Target, a TetR family transcriptional regulator from Myxococcota (possibly one domain of it): MYEHFGGKEGLYAVVVDREMDYVVRRIAEAIGSGTPRERVEHASLAFLTYVRDHPDGFAVLSQDSPVTSTHGRMSSLLNDLAERVGHVFVEALREAGYDTKAAPIYAHALVGMVTFVGKWWTDARSPRIEEVAKHMSALAWMGLRHLPKQPKLGSGRA

Starting binder, a 119-residue nanobody: QVQLAETGGGLVQPGGARTLSCAASESVYNIYFMGWYRQAPGKPRELVAEIGRYGSAIYGDSLKGRFTISRDNAANTVNLQMNNLAPEDTALYYCNAKTLRALGVEQYWGQGTQVTVSS

Predicted starting complex, target first:
Amino acid sequence: MYEHFGGKEGLYAVVVDREMDYVVRRIAEAIGSGTPRERVEHASLAFLTYVRDHPDGFAVLSQDSPVTSTHGRMSSLLNDLAERVGHVFVEALREAGYDTKAAPIYAHALVGMVTFVGKWWTDARSPRIEEVAKHMSALAWMGLRHLPKQPKLGSGRA
Amino acid sequence: QVQLAETGGGLVQPGGARTLSCAASESVYNIYFMGWYRQAPGKPRELVAEIGRYGSAIYGDSLKGRFTISRDNAANTVNLQMNNLAPEDTALYYCNAKTLRALGVEQYWGQGTQVTVSS
């Protein structure tokens, strides 16, 4: 096996590519229908289901030392996911009367949150991923629903 | 909007080979899965092969390793190599693309190219 792929690094790249396509396929299936809120919830659950059902694949994707040929692929996967989530947020922000230019910020926040929680869950193994997805989706949605249209830093006295 | 153009169909003898090609009108950056489906007269459309953005492929159950899908990202094409063709492979072959756009998954279909396997 290793000799046919240029050693361990070549085999690693093949596995990474296969896991990337698998994850994207699972998420695409999960967001095929529903309201913008429901699609965010479905995407979160789909990713956590991947973490639960494919822990070795997730470990490969989440490692910090990919081979050179696949180093940008992990970054490409996260950017691709954030862009896709960003399109969902554009619609939601428009319907709520918000500036849609913030969509990439919220998309990256959601992807980062789910990814980091997924890494934590691989060690903790509890609660069930459905419960984790429920709380994460609730946190994200409650935050988004109560966003001021123009968030400000360093609040003064009201 | 993705537009898909199939080429390579036609008449072929049993045991023969044929390559189908599908050209896409958009950058593959917005197309995460491309593939081939087929539909024989009186039968439902079925998956033949699908290749992901990162190059992994899946195949329909009935193909027994005779078909190989590949992606040429520079040309924005997806190719289906079909070997050892049999009359049962006679069908209209459709190119399919799946993108993630504003409101979820969107699918696009080509017009189809006929492959006819005749003795």
């Amino acid at each position: 096996m290793y000799e046919h792929f240029g050693g361990k690094e070549g085999l690693y790249a093949v596995v990474v590519d296969r896991e990337m396509d698998y994850v994207v396929r699972r998420i695409a299936e999960a967001i095929g229908s529903g309201t913008p809120r429901e699609r965010v919830e479905h995407a979160s659950l789909a990713f956590l289901t991947y973490v639960r059902d494919h822990p070795d694949g997730f470990a490969v994707l989440s490692q910090d030392s990919p081979v050179t040929s696949t180093h940008g692929r992990m970054s490409s996967l996260l950017n691709d996911l954030a862009e896709r989530v960003g399109h969902v947020f554009v619609e939601a922000l428009r319907e709520a009367g918000y500036d849609t230019k913030a969509a990439p910020i919220y998309a990256h926040a959601l992807v980062g949150m789910v990814t980091f929680v997924g890494k934590w869950w691989t060690d903790a193994r509890s609660p069930r991923i459905e419960e984790v997805a429920k709380h994460m989706s609730a946190l994200a949605w409650m935050g988004l629903r109560h966003l001021p249209k123009q968030p400000k830093l360093g609040s003064g006295r009201a | 909007q993705v537009q898909l153009a199939e080429t390579g169909g036609g008449l072929v003898q049993p045991g023969g080979a044929r390559t189908l090609s599908c050209a896409a009108s958009e950058s593959v950056y917005n197309i995460y899965f491309m593939g081939w489906y087929r539909q024989a007269p009186g039968k439902p459309r079925e998956l033949v092969a699908e290749i992901g953005r990162y190059g992994s492929a899946i195949y329909g159950d009935s193909l027994k390793g005779r078909f190989t899908i590949s992606r040429d990202n520079a040309a924005n094409t997806v190719n289906l190599q079909m070997n050892n063709l049999a009359p049962e492979d006679t069908a209209l072959y459709y190119c399919n693309a799946k993108t993630l756009r504003a409101l979820g998954v969107e699918q696009y279909w080509g017009q189809g190219t006929q492959v006819t396997v005749s003795s």

The site is largely helical, with charged target residues such as D21, R25, R39, R84 and E91 around nonpolar V24 and A28. All structures and binding effects here are computed predictions, not measurements. Numbering runs sequentially along each chain, not by an antibody scheme. Every swap is in the binder, and each variant is compared with the incumbent, the best design so far.

Q: What follows from G to F at position 52 (CDR2) and L to W at position 103 (CDR3)?

A: The pair is predicted to be damaging, and no reliable complex emerges. Binder G52 grazes target D21 and R25, while L103 hydrogen-bonds through backbone to target R39 and rests against E91. Either aromatic may be too bulky.

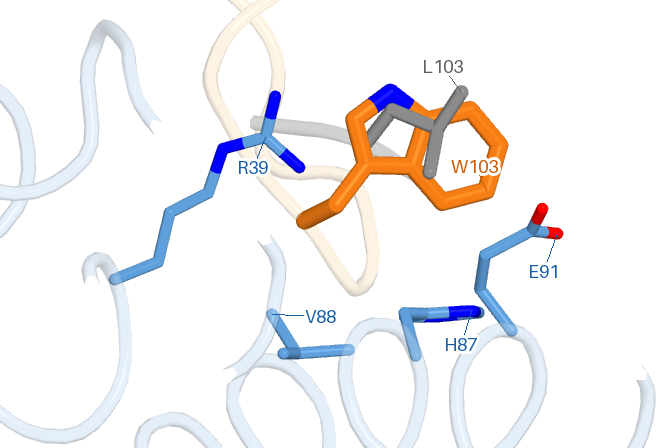
L to W at position 103, overlaid on the incumbent's pose near target R39 and E91, with the old side chain gray, the new orange and target residues blue. These views use one predicted model apiece and draw its polar contacts as dashes; some don't hold up in repeat predictions, and the text doesn't count them.

Q: How about Y to R at position 32 (CDR1) with G to A at position 52?

A: This variant is predicted to bind more weakly, its placement uncertain. Binder Y32 lightly brushes target R84, which might repel an arginine, and even a methyl could crowd position 52.

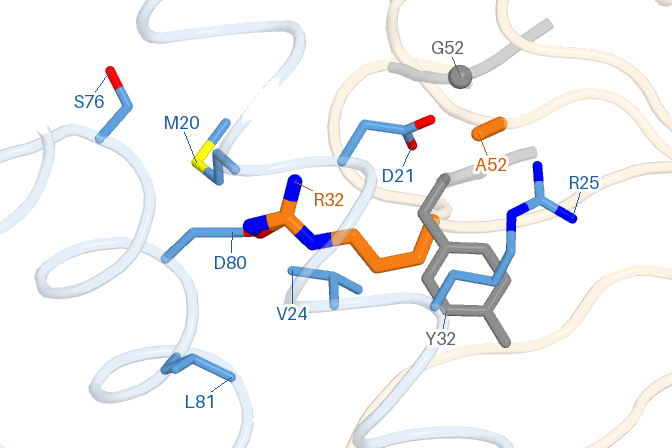
The swaps at positions 32 and 52 near target D21, V24 and D80.

Q: And E to R at position 50 with Y to F at position 54, both in CDR2?

A: A weaker binder is expected, with no dependable pose. Binder E50 forms a salt bridge with target R25, so reversing its charge plausibly brings repulsion. Phenylalanine retains the ring that lies against target D17, M20 and D21, but lacks the hydroxyl.

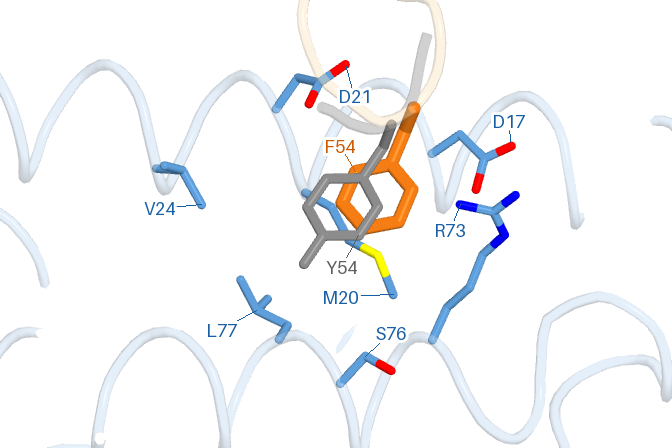
Y to F at position 54, overlaid on the incumbent's pose near target D17, M20 and D21.

Q: What about Y to K at position 32 and G to K at position 52?

A: These swaps are predicted to destabilize the complex, which cannot be modeled reliably. The original residues lie near target R84 and R25 respectively, possibly unwelcoming neighbors for lysines.

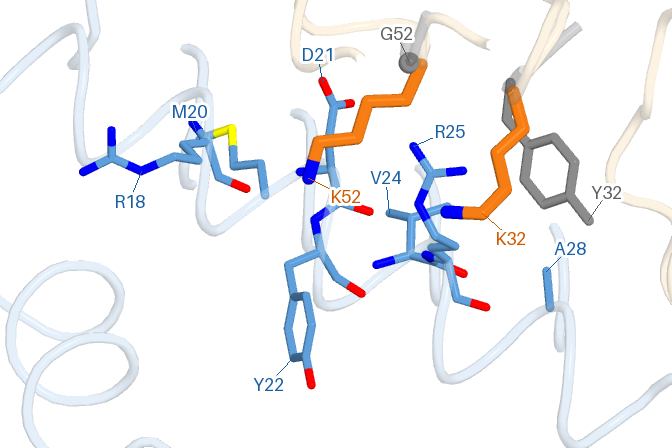
Lysines at positions 32 and 52, overlaid on the incumbent's pose near target D21, V24 and R25.

Q: What do Y to W at position 29 and F to M at position 33, both in CDR1, do?

A: They are predicted to be tolerated, without real gain, so the incumbent stays. Unlike the tyrosine, binder W29 engages the target, touching H87 and making a backbone hydrogen bond to R84. Binder Y54 also gains a hydrogen bond to target D80. However, M33 gives up the phenylalanine's contact with target V24 and R25, perhaps canceling those gains.

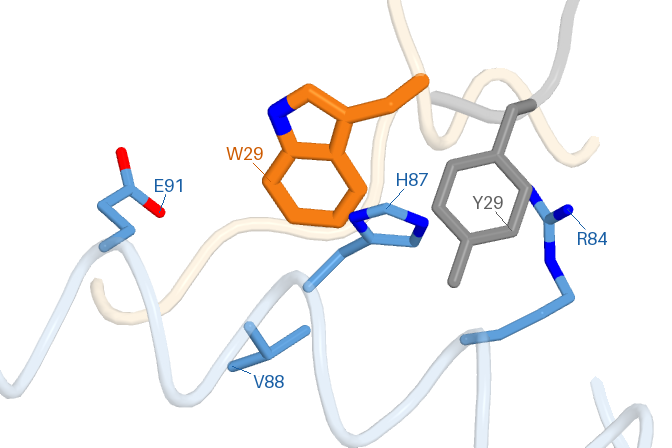
Y to W at position 29 near target R84 and H87, with the old binder overlaid on the new pose.

Q: How does F to Y at position 33 fare with Y to F at position 54?

A: Weaker binding is predicted, and the pose is unresolved. One hydroxyl is added near target V24 and R25, and another removed near M20. Burying the first or losing the second could be costly.

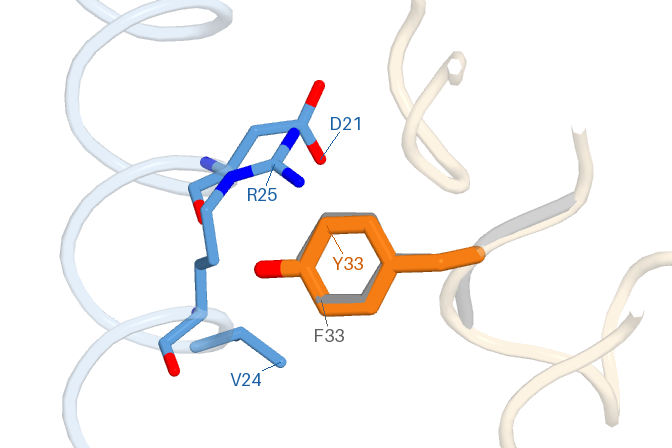
F to Y at position 33, overlaid on the incumbent's pose near target V24 and R25.

Q: What comes of Y to A at position 29 and G to K at position 55 (CDR2)?

A: The pair is predicted to be advantageous and becomes the incumbent. Binder A29 just reaches target R84, and K55 preserves the backbone hydrogen bond to target D21. Elsewhere, binder Y54 hydrogen-bonds to target D80, and L103 meets target P36 and V40. The benefit may come from a subtle reseating of the loops.

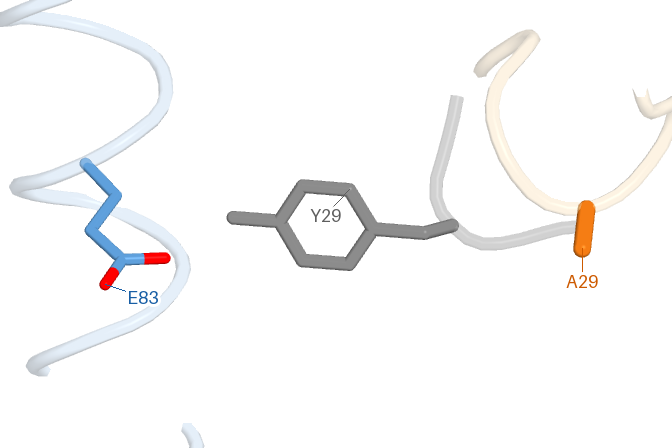
Y to A at position 29 near target E83.

Q: What about R to K at position 53 (CDR2) and G to R at position 104 (CDR3)?

A: This variant is predicted to bind far more tightly, and both swaps carry forward. Binder K53 keeps the backbone bond to target D21 and the salt bridge with D80, and no longer presses against like-charged R84, though it remains close. Where glycine skimmed target I31 and R39, binder R104 lies along R39 despite their shared charge and forms a salt bridge with target E91.

Binder R101 and A102 now touch target H87, and A102 gains a backbone bond to R39, while the contacts of binder Y54 with target D80 and L103 with P36 lapse. Firmer CDR3 anchoring is a plausible explanation, although neither swap is tested alone.

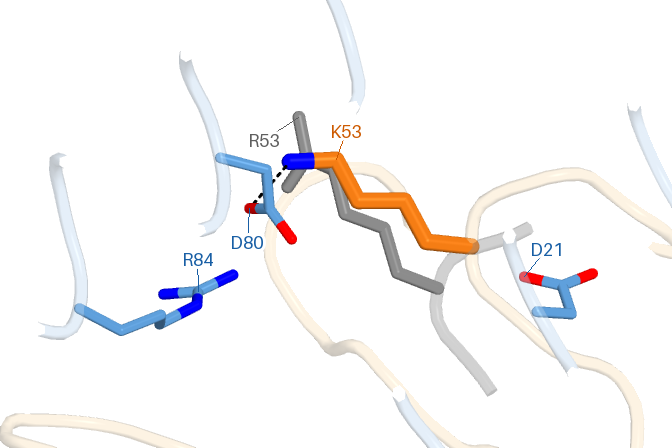
R to K at position 53 near target D21, D80 and R84.

Q: And G to S at position 52, Y to D at position 54 and L to S at position 100 (CDR3)?

A: A much weaker binder is expected, with no trustworthy pose. Aspartate replaces a ring beside acidic target D17 and D21, inviting repulsion. Serine at position 100 would sacrifice leucine's contact with target A28 and R84, and position 52 again gains a side chain.

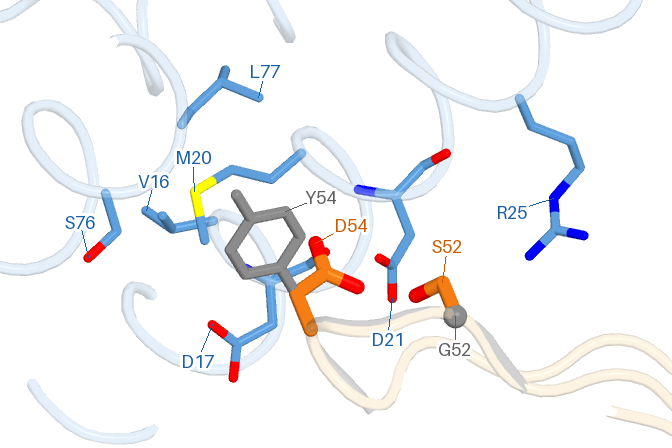
The swaps at positions 52 and 54, overlaid on the incumbent's pose near target D17, M20 and D21.

Q: What happens with F to I at position 33 and V to L at position 105 (CDR3)?

A: They are predicted to destabilize the complex. Binder F33 covers target V24, R25 and A28, but isoleucine reaches only R25. Binder V105 fits against target A28 and I31, which leucine merely brushes. Shape appears to matter as well as hydrophobicity.

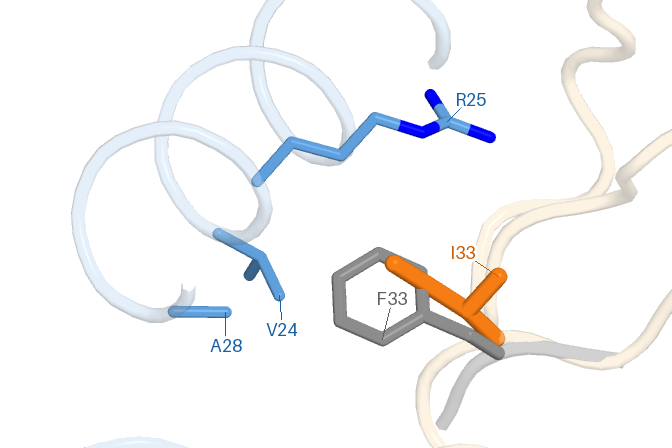
F to I at position 33 near target V24, R25 and A28.

Q: How about F to V at position 33, K to I at position 55 and R to I at position 104?

A: The combination is predicted to be severely damaging, leaving no credible pose. It removes the ring over target V24 and the charge paired with target E91. Beta-branched isoleucine may also strain the backbone that binds target D21.

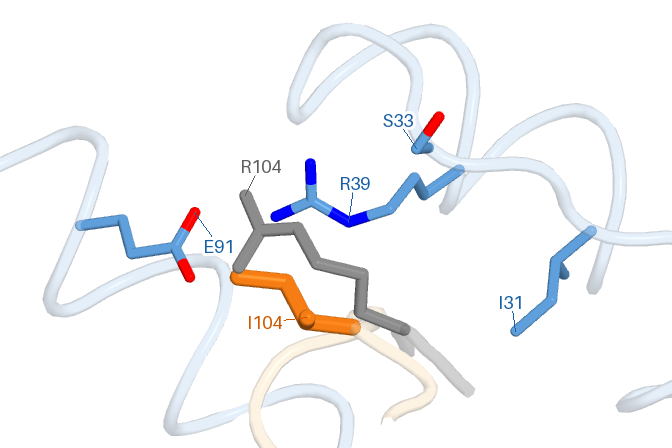
R to I at position 104, overlaid on the incumbent's pose near target R39 and E91.

Q: What follows from Y to F at position 32, K to G at position 55 and R to P at position 101 (CDR3)?

A: A stronger binder is expected, and it takes over as incumbent. Binder Y32 had come to touch target V24 and hydrogen-bond to D21; F32 loses that bond but spans V24, D80 and R84. The restored G55 keeps its backbone bond to D21, and binder Y54 regains its bond to D80. P101 forfeits contact with target H87 but might stiffen CDR3. The swaps' separate contributions are unknown.

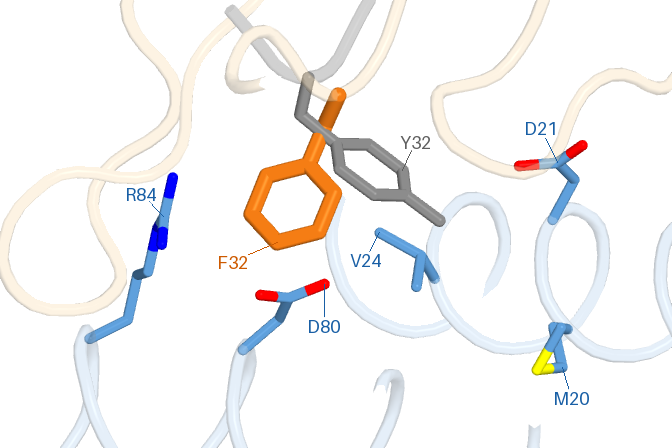
Y to F at position 32 near target V24, D80 and R84.

Q: What about G to R at position 52 and L to N at position 100?

A: Much weaker binding is predicted, without a settled pose. Arginine may not fit where glycine grazes target D21, and polar asparagine is probably a poor substitute for leucine against target A28.

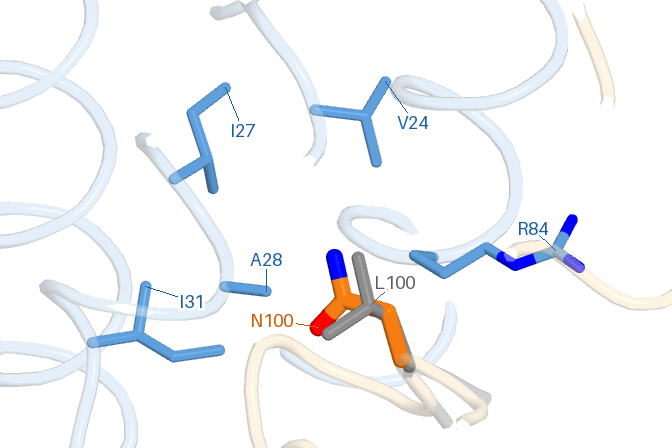
L to N at position 100, overlaid on the incumbent's pose near target A28 and I31.

Q: And F to L at position 32 with G to V at position 55?

A: These are predicted to destabilize the complex greatly, and its geometry is uncertain. Leucine may not span target V24, D80 and R84 as the ring does. Position 55 has accepted lysine, but branched valine could distort the backbone at target D21.

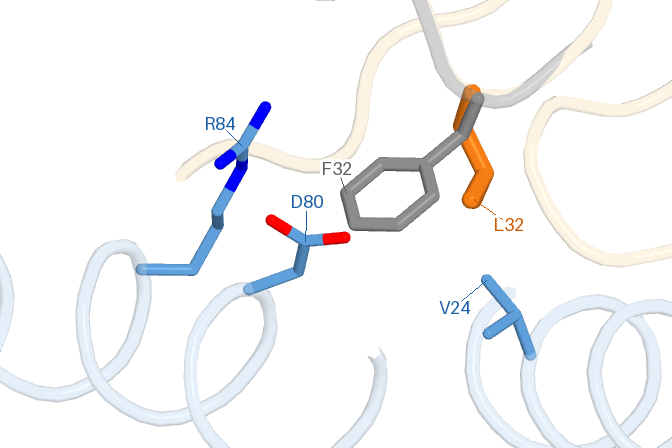
F to L at position 32, overlaid on the incumbent's pose near target V24, D80 and R84.

Q: What comes of F to M at position 32, S to G at position 56 (CDR2) and R to F at position 104?

A: The variant is predicted to bind more weakly. Binder M32 keeps target V24 but loses D80 and R84. G56 retains the backbone bond to target D21, without serine's side-chain bond or its contact with R18. F104 touches target S33 and R39 but cannot pair with E91. A new contact between binder L100 and target I31 apparently does not compensate.

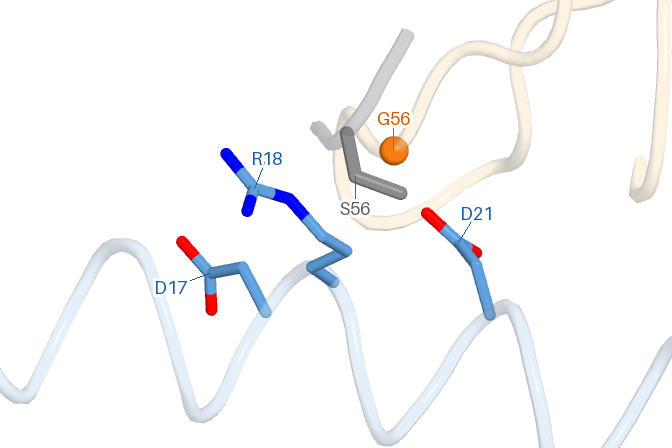
S to G at position 56 near target R18 and D21.

Q: How do S to R at position 56 and R to K at position 104 fare?

A: They are predicted to be damaging. Binder R56 adds contact with target Y22 but loses serine's side-chain hydrogen bond to D21. K104 still touches target R39, yet the E91 salt bridge disappears, suggesting that positive charge needs the right reach. Binder K53 moves away from like-charged target R84, seemingly too small a relief.

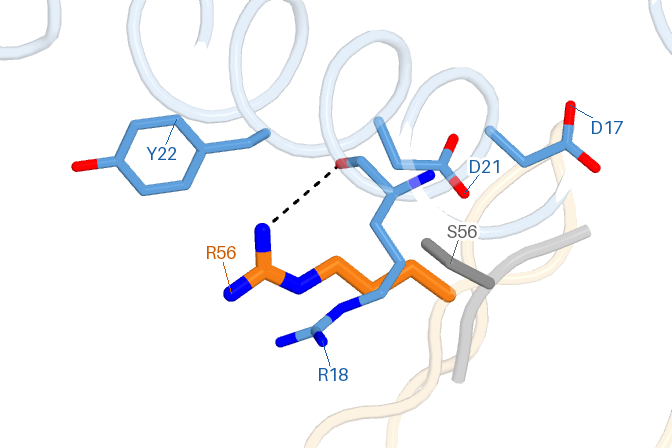
S to R at position 56 near target R18, D21 and Y22.

Q: What about F to L at position 32 and F to R at position 33?

A: A far weaker binder is expected, with no convincing placement. Both rings against target V24 are lost, and the new arginine could repel target R25.

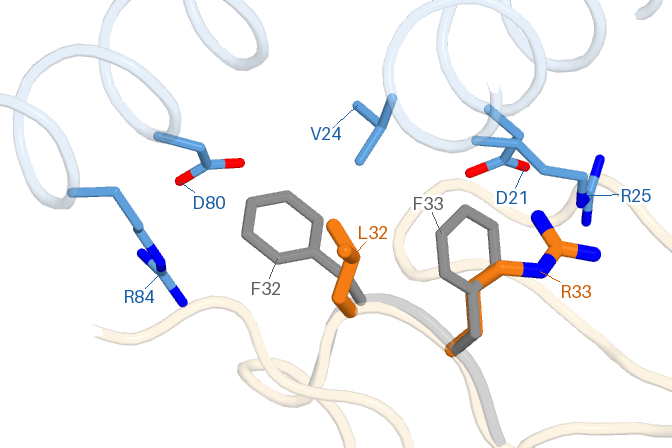
The swaps at positions 32 and 33, overlaid on the incumbent's pose near target V24 and R25.

The best design overall has a confidently modeled interface and is predicted to bind far more tightly than the start. It carries Y to A at position 29, Y to F at position 32, R to K at position 53, R to P at position 101 and G to R at position 104.

Final sequence: QVQLAETGGGLVQPGGARTLSCAASESVANIFFMGWYRQAPGKPRELVAEIGKYGSAIYGDSLKGRFTISRDNAANTVNLQMNNLAPEDTALYYCNAKTLPALRVEQYWGQGTQVTVSS

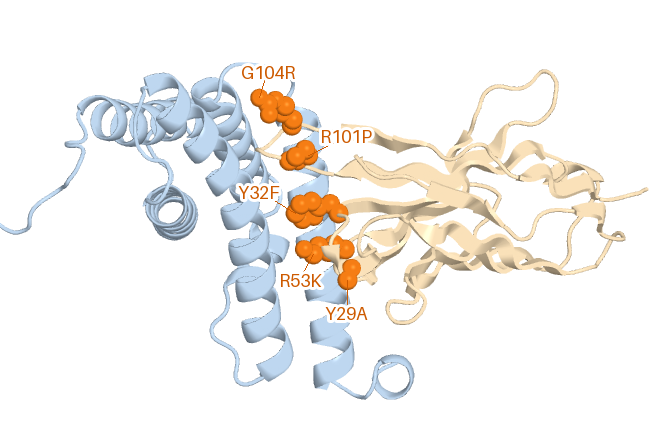
The final complex, with the target pale blue, the binder pale orange and side chains that differ from the start as orange spheres.

The predictions favor a binder that surrounds target D21 with backbone hydrogen bonds from positions 53 to 56, plus a serine hydroxyl at 56. Binder K53 and Y54 engage target D80, and phenylalanines at 32 and 33 cover target V24. Binder E50 pairs with target R25, and binder R104 with target E91. In CDR3, nonpolar L100 and V105 meet target A28, while A102 and L103 bond through backbone to target R39 and rest against V88.

The models argue against any side chain at binder position 52, beta-branching at 55, polar residues at 100, reversed charge at 50, and replacing Y54, S56, R104 or either CDR1 phenylalanine. Because the swaps come in combinations, each single-position preference remains an inference.